Biochemist: What surface does the binder cover on this DNA-binding protein from Desulfovibrionaceae?

The target sequence is MDIRGPFHNQKNAAKYCGYSPSTFCKKLKGYKLPMAGPDLKRYPQSVLDAWMENPEAFRPQKRRARHKPVQVKV

The starting minibinder, 92 residues long, is MPRNNRDDDDFDEELMDIMFGYARKLREYKEELERRLGEEEARRELRRLAERAKREHKEEVRRAARRHGKSVREAEEHFDEQARRLLRIFGL

Here is the predicted structure of the unmutated complex.
Amino acid sequence: MDIRGPFHNQKNAAKYCGYSPSTFCKKLKGYKLPMAGPDLKRYPQSVLDAWMENPEAFRPQKRRARHKPVQVKV
Amino acid sequence: MPRNNRDDDDFDEELMDIMFGYARKLREYKEELERRLGEEEARRELRRLAERAKREHKEEVRRAARRHGKSVREAEEHFDEQARRLLRIFGL
């Protein structure tokens, strides 16, 4: 996946996606997005677009499911 | 009784879940259409199905707004804006 900017802080990433920062943060707890910047606090816009298109692609694997991926319906 | 910020957060999260459901429907349609049709014909058909699915998910938004005591008009406008971005992401 090509990582492309702009690169957003959390507040701007939430605004770009159209949600409050609190809702954005709460929802993100279920996903692992590739982050950027030296402190890994920046959200590449290309990553946000991909996430909005297919959130399931960014699900972390669970311990029991790590032998084989489990299909997760969204 | 006063309302608290948790109800607003619950409503926002429900709206986000509705939007994820819309995106999932679009992905399912796109995958199916691209298997059967050429790229341009699939995009044309997907645009038509996306408009139908948009209306269906917008009805879910209206119901959610009513349940949470929120402005239906504001929720619909927010959904329309988010749907426009989502469609752009899908190339529509």
């Amino acid at each position: 996946m090509d990582i492309r900017g702009p690169f957003h802080n959390q507040k701007n990433a939430a605004k770009y996606c159209g949600y409050s920062p609190s809702t954005f943060c709460k929802k993100l707890k279920g996903y692992k997005l590739p982050m950027a910047g030296p402190d890994l606090k920046r959200y590449p816009q290309s990553v946000l677009d991909a996430w909005m298109e297919n959130p399931e692609a960014f699900r972390p694997q669970k311990r029991r499911a790590r032998h084989k991926p489990v299909q997760v319906k969204v | 009784m006063p309302r608290n910020n948790r109800d607003d957060d619950d409503f926002d999260e429900e709206l986000m879940d509705i939007m994820f459901g819309y995106a999932r429907k679009l992905r399912e349609y796109k995958e199916e259409l691209e298997r059967r049709l050429g790229e341009e014909e699939a995009r044309r058909e997907l645009r038509r199905l996306a408009e139908r699915a948009k209306r269906e998910h917008k009805e879910e938004v209206r119901r959610a707004a009513r349940r949470h005591g929120k402005s239906v008009r504001e929720a619909e406008e927010h959904f329309d804006e988010q749907a426009r971005r989502l469609l752009r992401i899908f190339g529509l």

Structural biologist: Its first and third helices lie across a patch of helices and loops. There the target presents aromatic Tyr19, Tyr31 and Trp51, positively charged Lys26 and Lys27, polar Ser20, Ser22 and Thr23, and a stretch from Asp49 to Pro55. All the structures, and every verdict on binding, come from computation rather than measurement.

Biochemist: Each mutant carries one swap in the binder and is compared with the reference, the best design so far. What does p.Gln82Asn do in the third helix?

Structural biologist: It brings a predicted gain. Gln82 hydrogen-bonds to the backbone of the target's Gly18 and rests against Tyr19, whereas Asn82 only grazes Cys17, Gly18 and Tyr19. Elsewhere, the binder's Leu86 now meets the target's Met52, so perhaps the shorter amide lets the helix settle better. This mutant becomes the reference.

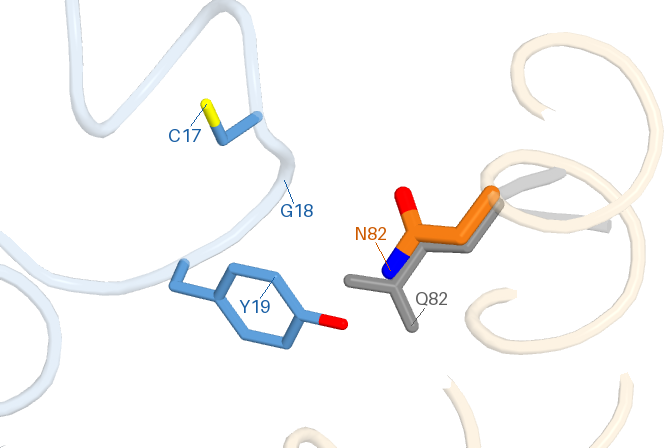
The p.Gln82Asn swap beside target Cys17, Gly18 and Tyr19, with the old side chain gray, the new one orange and target residues blue. These views use one predicted model apiece and draw its polar contacts as dashes; the text counts only contacts that most of the models share.

Biochemist: And p.Glu13Arg, in the first helix?

Structural biologist: Predicted binding is weaker. Glu13 lies against the target's Lys26 and Lys27 and forms salt bridges with both, while arginine merely brushes Thr23. The binder's His78 also loses its packing with target Tyr19. A positive charge probably suits those lysines poorly.

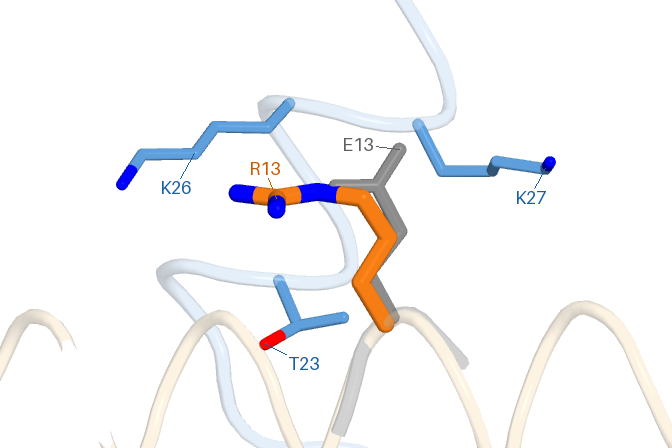
The p.Glu13Arg swap with target Thr23, Lys26 and Lys27.

Biochemist: What about an aromatic ring in the third helix, p.Asn82Phe?

Structural biologist: That gives a large predicted loss. Asn82 sits lightly against the target's Cys17 to Tyr19, but with phenylalanine the binder cannot be placed reliably. A bulky, nonpolar ring may not fit beside that loop.

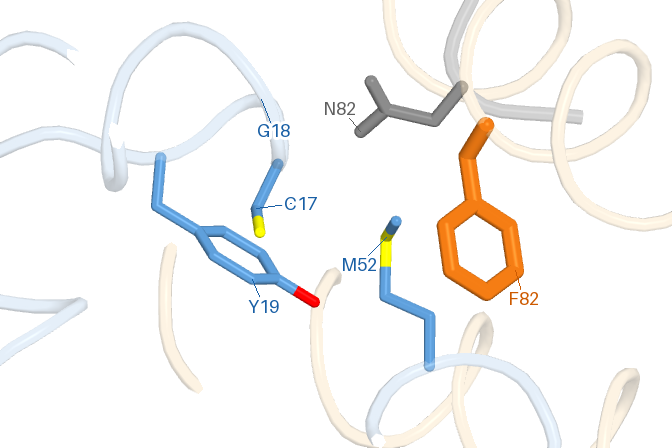
The p.Asn82Phe swap with target Cys17, Gly18, Tyr19 and Met52.

Biochemist: How does p.Asp9Glu fare, early in the first helix?

Structural biologist: Predicted binding is essentially unchanged. Both acids only skim the target's Ser22 and Thr23, so the extra methylene finds nothing new. Asp9 stays.

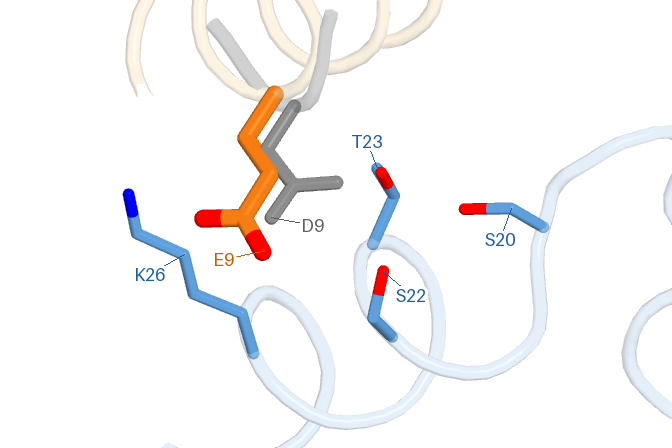
The p.Asp9Glu swap with target Ser20, Ser22, Thr23 and Lys26.

Biochemist: Further along that helix, what comes of p.Met16Phe?

Structural biologist: The mutant is expected to be a much weaker binder. Met16 nestles against the target's Tyr19, Lys27 and Trp51. Phenylalanine keeps these and adds Thr23, but the binder's Phe20 loses touch with target Lys27. I infer that a rigid ring crowds a space that flexible methionine fills comfortably.

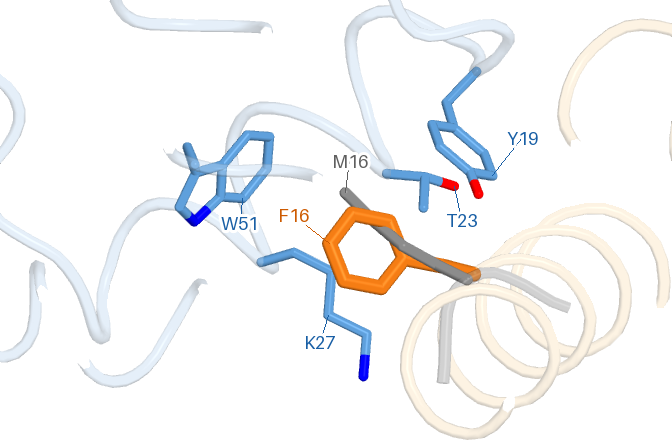
The p.Met16Phe swap with target Tyr19, Thr23, Lys27 and Trp51.

Biochemist: Suppose a charge is removed, with p.Asp9Asn?

Structural biologist: Affinity is expected to stay about level. Asparagine makes the same glancing contact with the target's Ser22 and Thr23 as aspartate, suggesting that this charge contributes little.

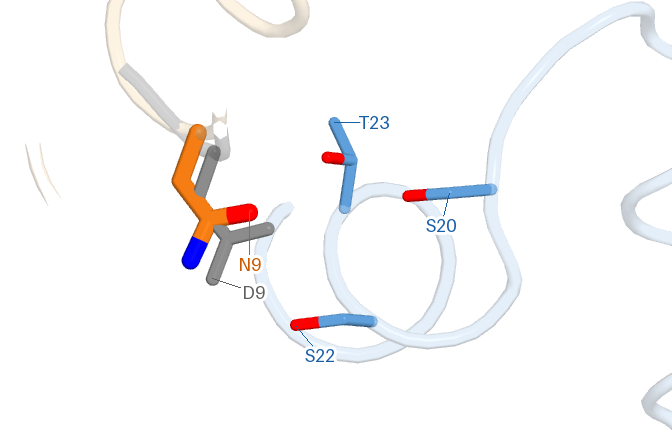
The p.Asp9Asn swap with target Ser20, Ser22 and Thr23.

Biochemist: What happens with p.Asn82Val?

Structural biologist: It is predicted to bind far more weakly. In place of asparagine's light contact with the target's Cys17 to Tyr19, there is no dependable arrangement of the complex. Valine is small, so bulk alone cannot explain this position; its branching or lack of polarity may matter.

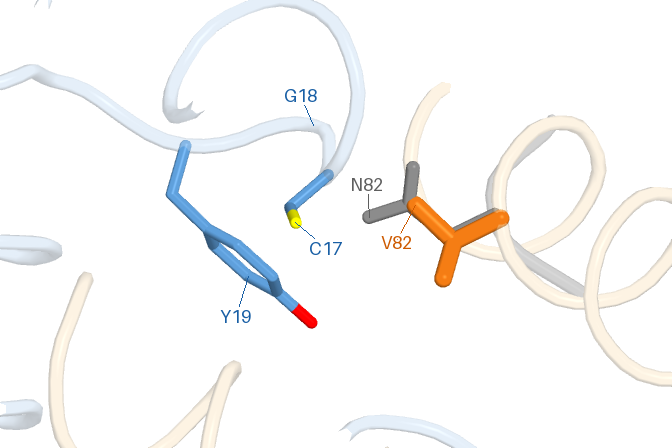
The p.Asn82Val mutant laid onto the reference pose, with target Cys17, Gly18 and Tyr19.

Biochemist: And p.Asp9Tyr?

Structural biologist: There is no appreciable predicted change. Tyrosine leans on the target's Ser22, which aspartate hardly reaches, but the added contact earns it no place in the reference.

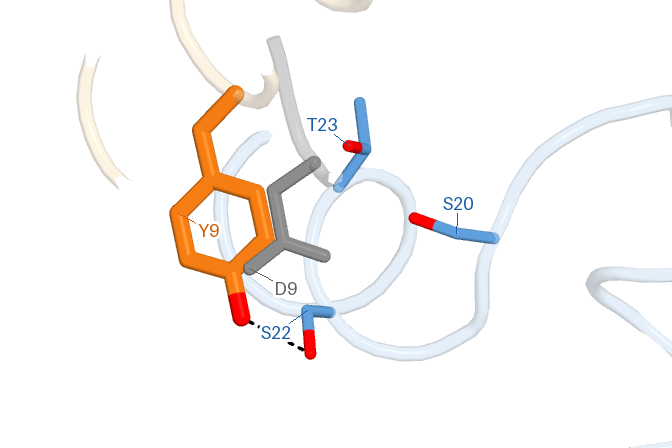
The p.Asp9Tyr swap with target Ser20, Ser22 and Thr23.

Biochemist: What does p.Ala23Asn do in the first helix?

Structural biologist: It is expected to reduce affinity sharply. Ala23 just reaches the target's Met52 and Glu53, and with asparagine the docking becomes uncertain. Alanine's faint contact may reflect a tight gap with no room for a larger, polar group.

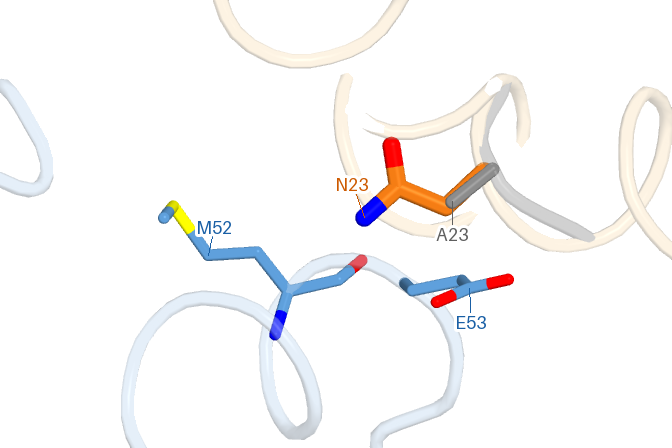
The p.Ala23Asn mutant laid onto the reference pose, with target Met52 and Glu53.

Biochemist: How about p.Asn82Asp, which trades an amide for an acid?

Structural biologist: The predicted loss is large. Aspartate grazes the target's Cys17, Gly18 and Tyr19 just as asparagine does, though binder Leu86 parts from target Met52. The local contacts do not explain the drop. Possibly a negative charge that cannot donate a hydrogen bond sits badly near backbone carbonyls.

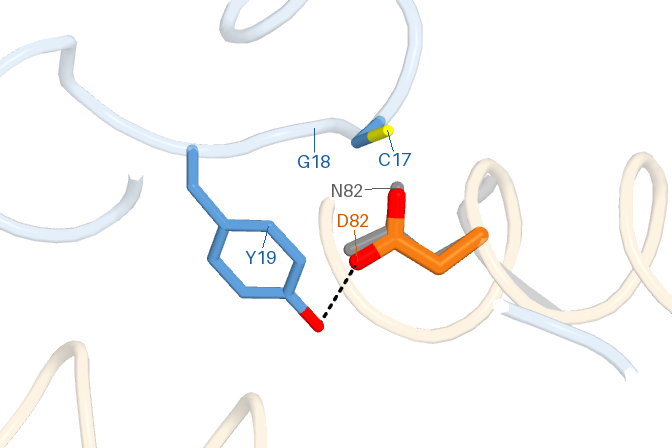
The p.Asn82Asp swap with target Cys17, Gly18 and Tyr19.

Biochemist: What is the outcome for p.Asp9His?

Structural biologist: Binding is predicted to be much the same, so Asp9 remains. Histidine rests against the target's Lys26 instead of skimming Ser22 and Thr23. This position seems to accept quite different side chains.

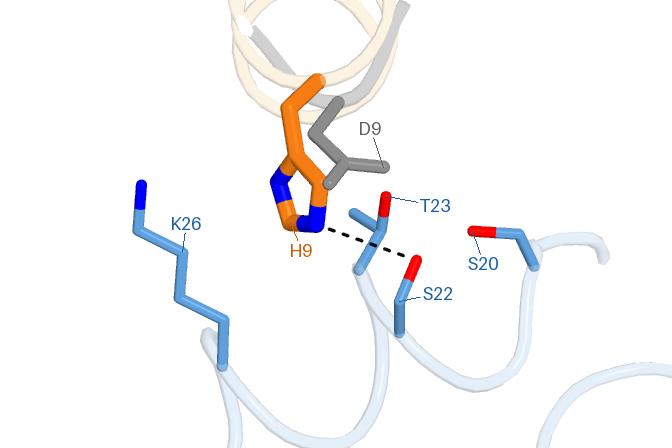
The p.Asp9His swap with target Ser20, Ser22, Thr23 and Lys26.

Biochemist: And p.Arg27Thr, in the first helix?

Structural biologist: Predicted binding is much weaker. The binder's Arg27 hydrogen-bonds to the backbone of target Glu53, and both touches and hydrogen-bonds to Asn54. Threonine is presumably too short to do the same, and no trustworthy binding mode emerges.

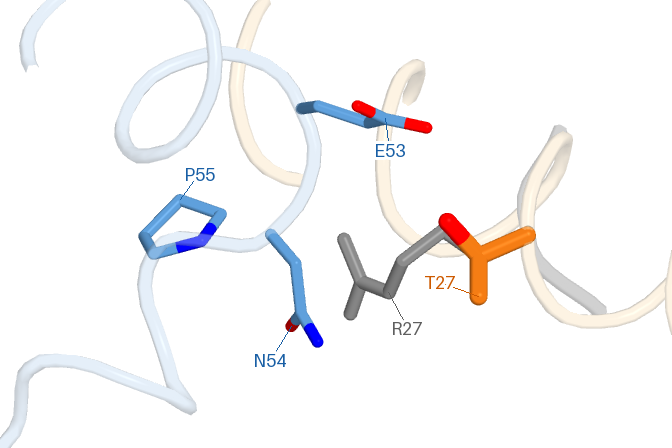
The p.Arg27Thr swap with target Glu53, Asn54 and Pro55.

Biochemist: Near the end of the third helix, what about p.Ile89Thr?

Structural biologist: This is expected to be a weaker binder. Ile89 lies against the target's Asp49, Met52 and Glu53, while threonine scarcely reaches Glu53. The binder's Arg85 and Leu86 also lose target Met52. Binder Phe20 picks up Met52, and Asp12 gains hydrogen bonds to target Ser20, but these apparently cannot replace the lost hydrophobic packing.

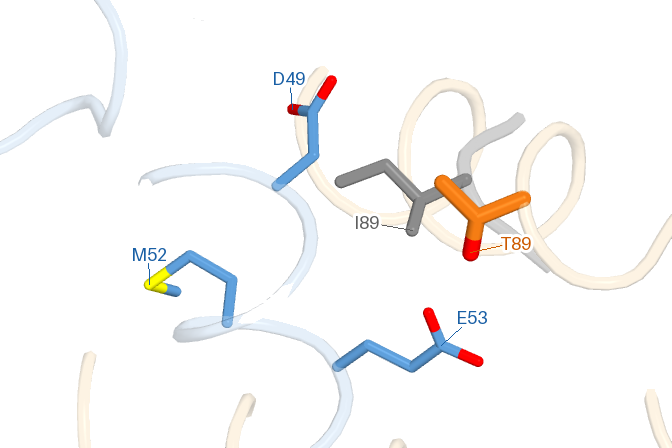
The p.Ile89Thr swap with target Asp49, Met52 and Glu53.

Biochemist: What follows from p.Lys30Gln, in the first helix?

Structural biologist: A large loss is predicted. Lys30 only brushes the target's Glu53, and glutamine makes no lasting contact. Binder Phe20 also loses target Tyr31, and Leu86 loses Met52. Attraction between lysine and glutamate may help align the helix, although so faint a contact hardly accounts for the effect.

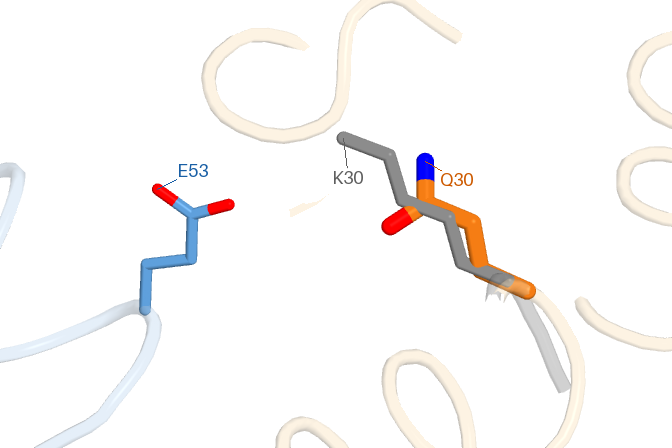
The p.Lys30Gln swap with target Glu53.

Biochemist: And p.Asp17Ser, in the same helix?

Structural biologist: The swap is expected to reduce affinity. Asp17 forms a salt bridge with the target's Lys27, whereas serine offers it only a hydrogen bond. The charge pairing is probably what counts.

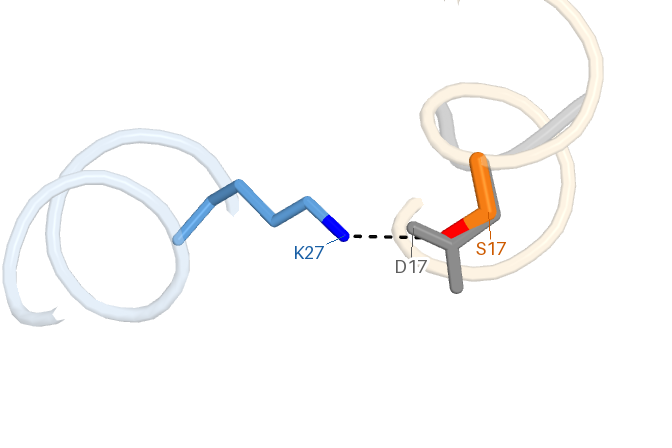
The p.Asp17Ser swap with target Lys27.

Biochemist: What if one ring replaces another, in p.Phe20His?

Structural biologist: That mutant is predicted to bind more weakly. Phe20 contacts the target's Lys27, Tyr31, Trp51 and Pro55; histidine retains only Trp51 and Pro55. Binder Asp12 gains a hydrogen bond to target Ser20, while His78 loses its packing with Tyr19. The smaller, more polar ring seems to underfill this hydrophobic patch.

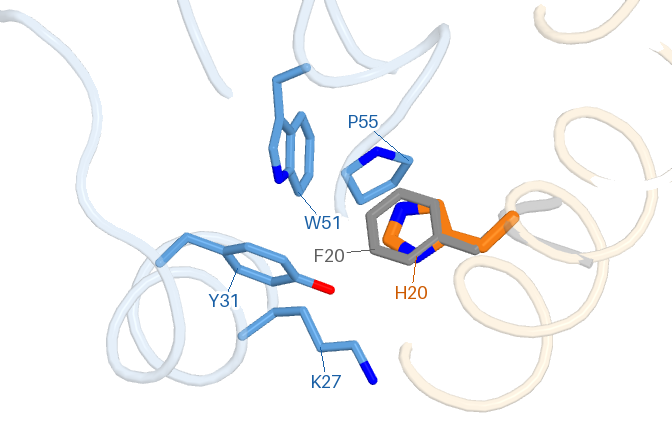
The p.Phe20His swap with target Lys27, Tyr31, Trp51 and Pro55.

Biochemist: How does p.Arg27Ala compare with the reference?

Structural biologist: It is expected to be a far weaker binder. Alanine cannot supply arginine's hydrogen bonds to the target's Glu53 backbone and Asn54, and the binder's placement is again unreliable. As with threonine, the likely problem is lost reach and hydrogen bonding.

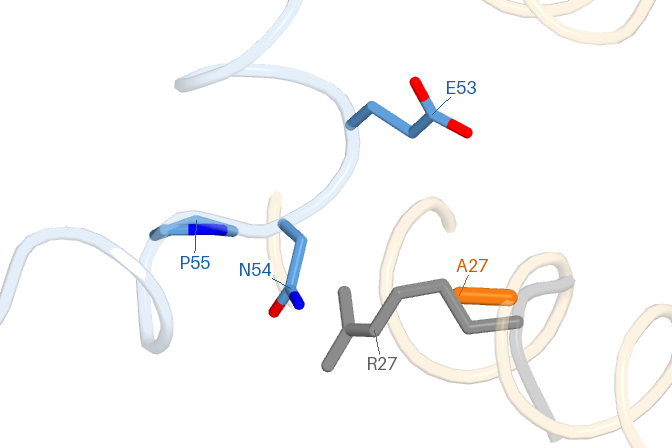
The p.Arg27Ala mutant laid onto the reference pose, with target Glu53, Asn54 and Pro55.

Biochemist: What does p.Asp12Glu do in the first helix?

Structural biologist: It is expected to enhance affinity. Asp12 simply rests against the target's Thr23. Glu12 lies along Tyr19, Ser20 and Thr23, hydrogen-bonding to the backbone and side chain of Ser20 and to Thr23. The binder's Asn82 also gains a hydrogen bond to target Tyr19. The extra methylene appears to bring the carboxylate within reach of these donors, and this mutant becomes the reference.

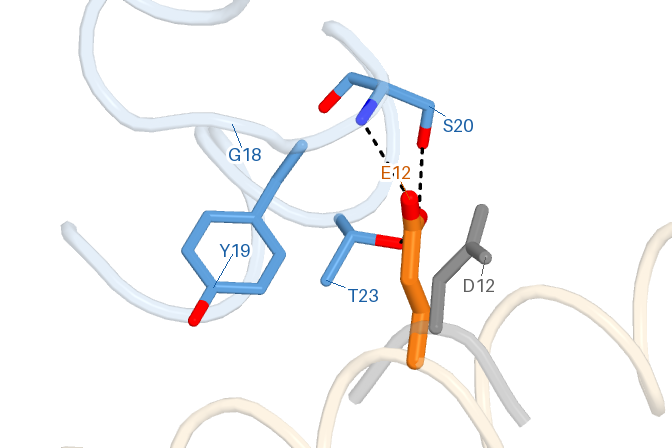
The p.Asp12Glu swap with target Gly18, Tyr19, Ser20 and Thr23.

Biochemist: With Glu12 in place, what about p.Asp9Glu?

Structural biologist: Predicted binding holds about steady. In this reference, Asp9 hydrogen-bonds to the target's Ser22 and Thr23. Glutamate keeps only the Ser22 bond, and binder Asp10 loses its salt bridge to target Lys26, yet these contacts seem to matter little. Asp9 is retained.

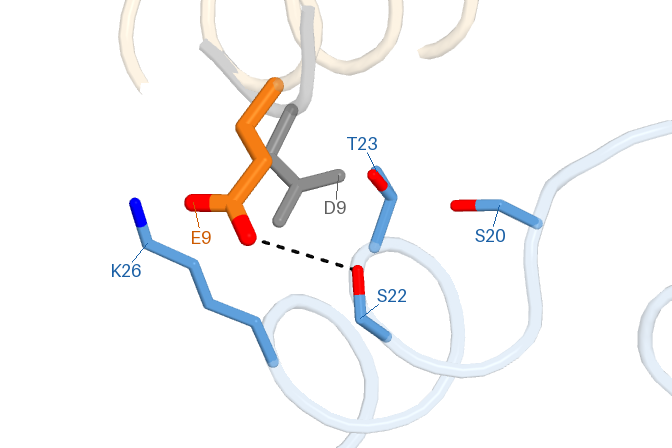
The p.Asp9Glu swap in the Glu12 reference, with target Ser20, Ser22, Thr23 and Lys26.

Biochemist: Which design comes out best overall?

Structural biologist: The one carrying p.Gln82Asn and p.Asp12Glu. It is predicted to bind much more tightly than the starting design, with a confidently modelled interface.

Its sequence is MPRNNRDDDDFEEELMDIMFGYARKLREYKEELERRLGEEEARRELRRLAERAKREHKEEVRRAARRHGKSVREAEEHFDENARRLLRIFGL

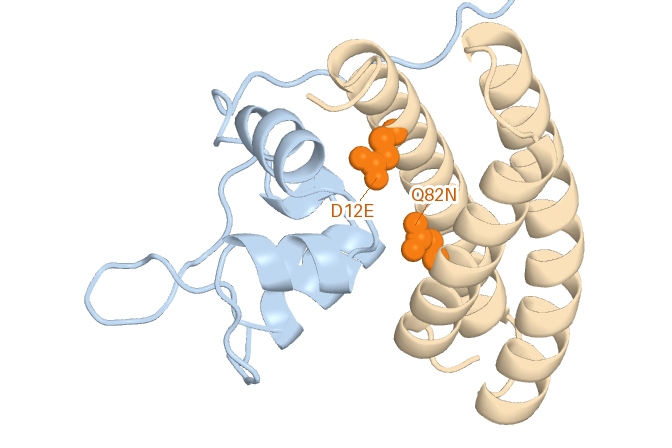
The whole final complex, with the target pale blue, the binder pale orange and the side chains changed by p.Asp12Glu and p.Gln82Asn as orange spheres.

Biochemist: So what does this target want from a binder?

Structural biologist: The predictions favor a hydrophobic center bordered by well-placed polar groups. On the binder, that means flexible Met16 and aromatic Phe20 against the target's Trp51 and its neighbors, and Ile89 against Met52. Acidic Glu13 and Asp17 pair with the target's lysines, while Glu12 is long enough to reach Ser20 and Thr23. Binder Arg27 supplies hydrogen bonds at target Glu53 and Asn54, with Lys30 nearby. Position 82 prefers a neutral amide, especially asparagine. Binder His78, Arg85 and Phe90 also make contacts, but remain untested.

The predictions argue against a positive charge at binder position 13, a rigid ring at 16, a larger polar group at 23, short side chains at 27, and nonpolar or acidic ones at 82. They also disfavor removing the charges at 17 and 30, or making 20 and 89 smaller and more polar. Position 9 tolerates every swap tried, with no predicted gain from any.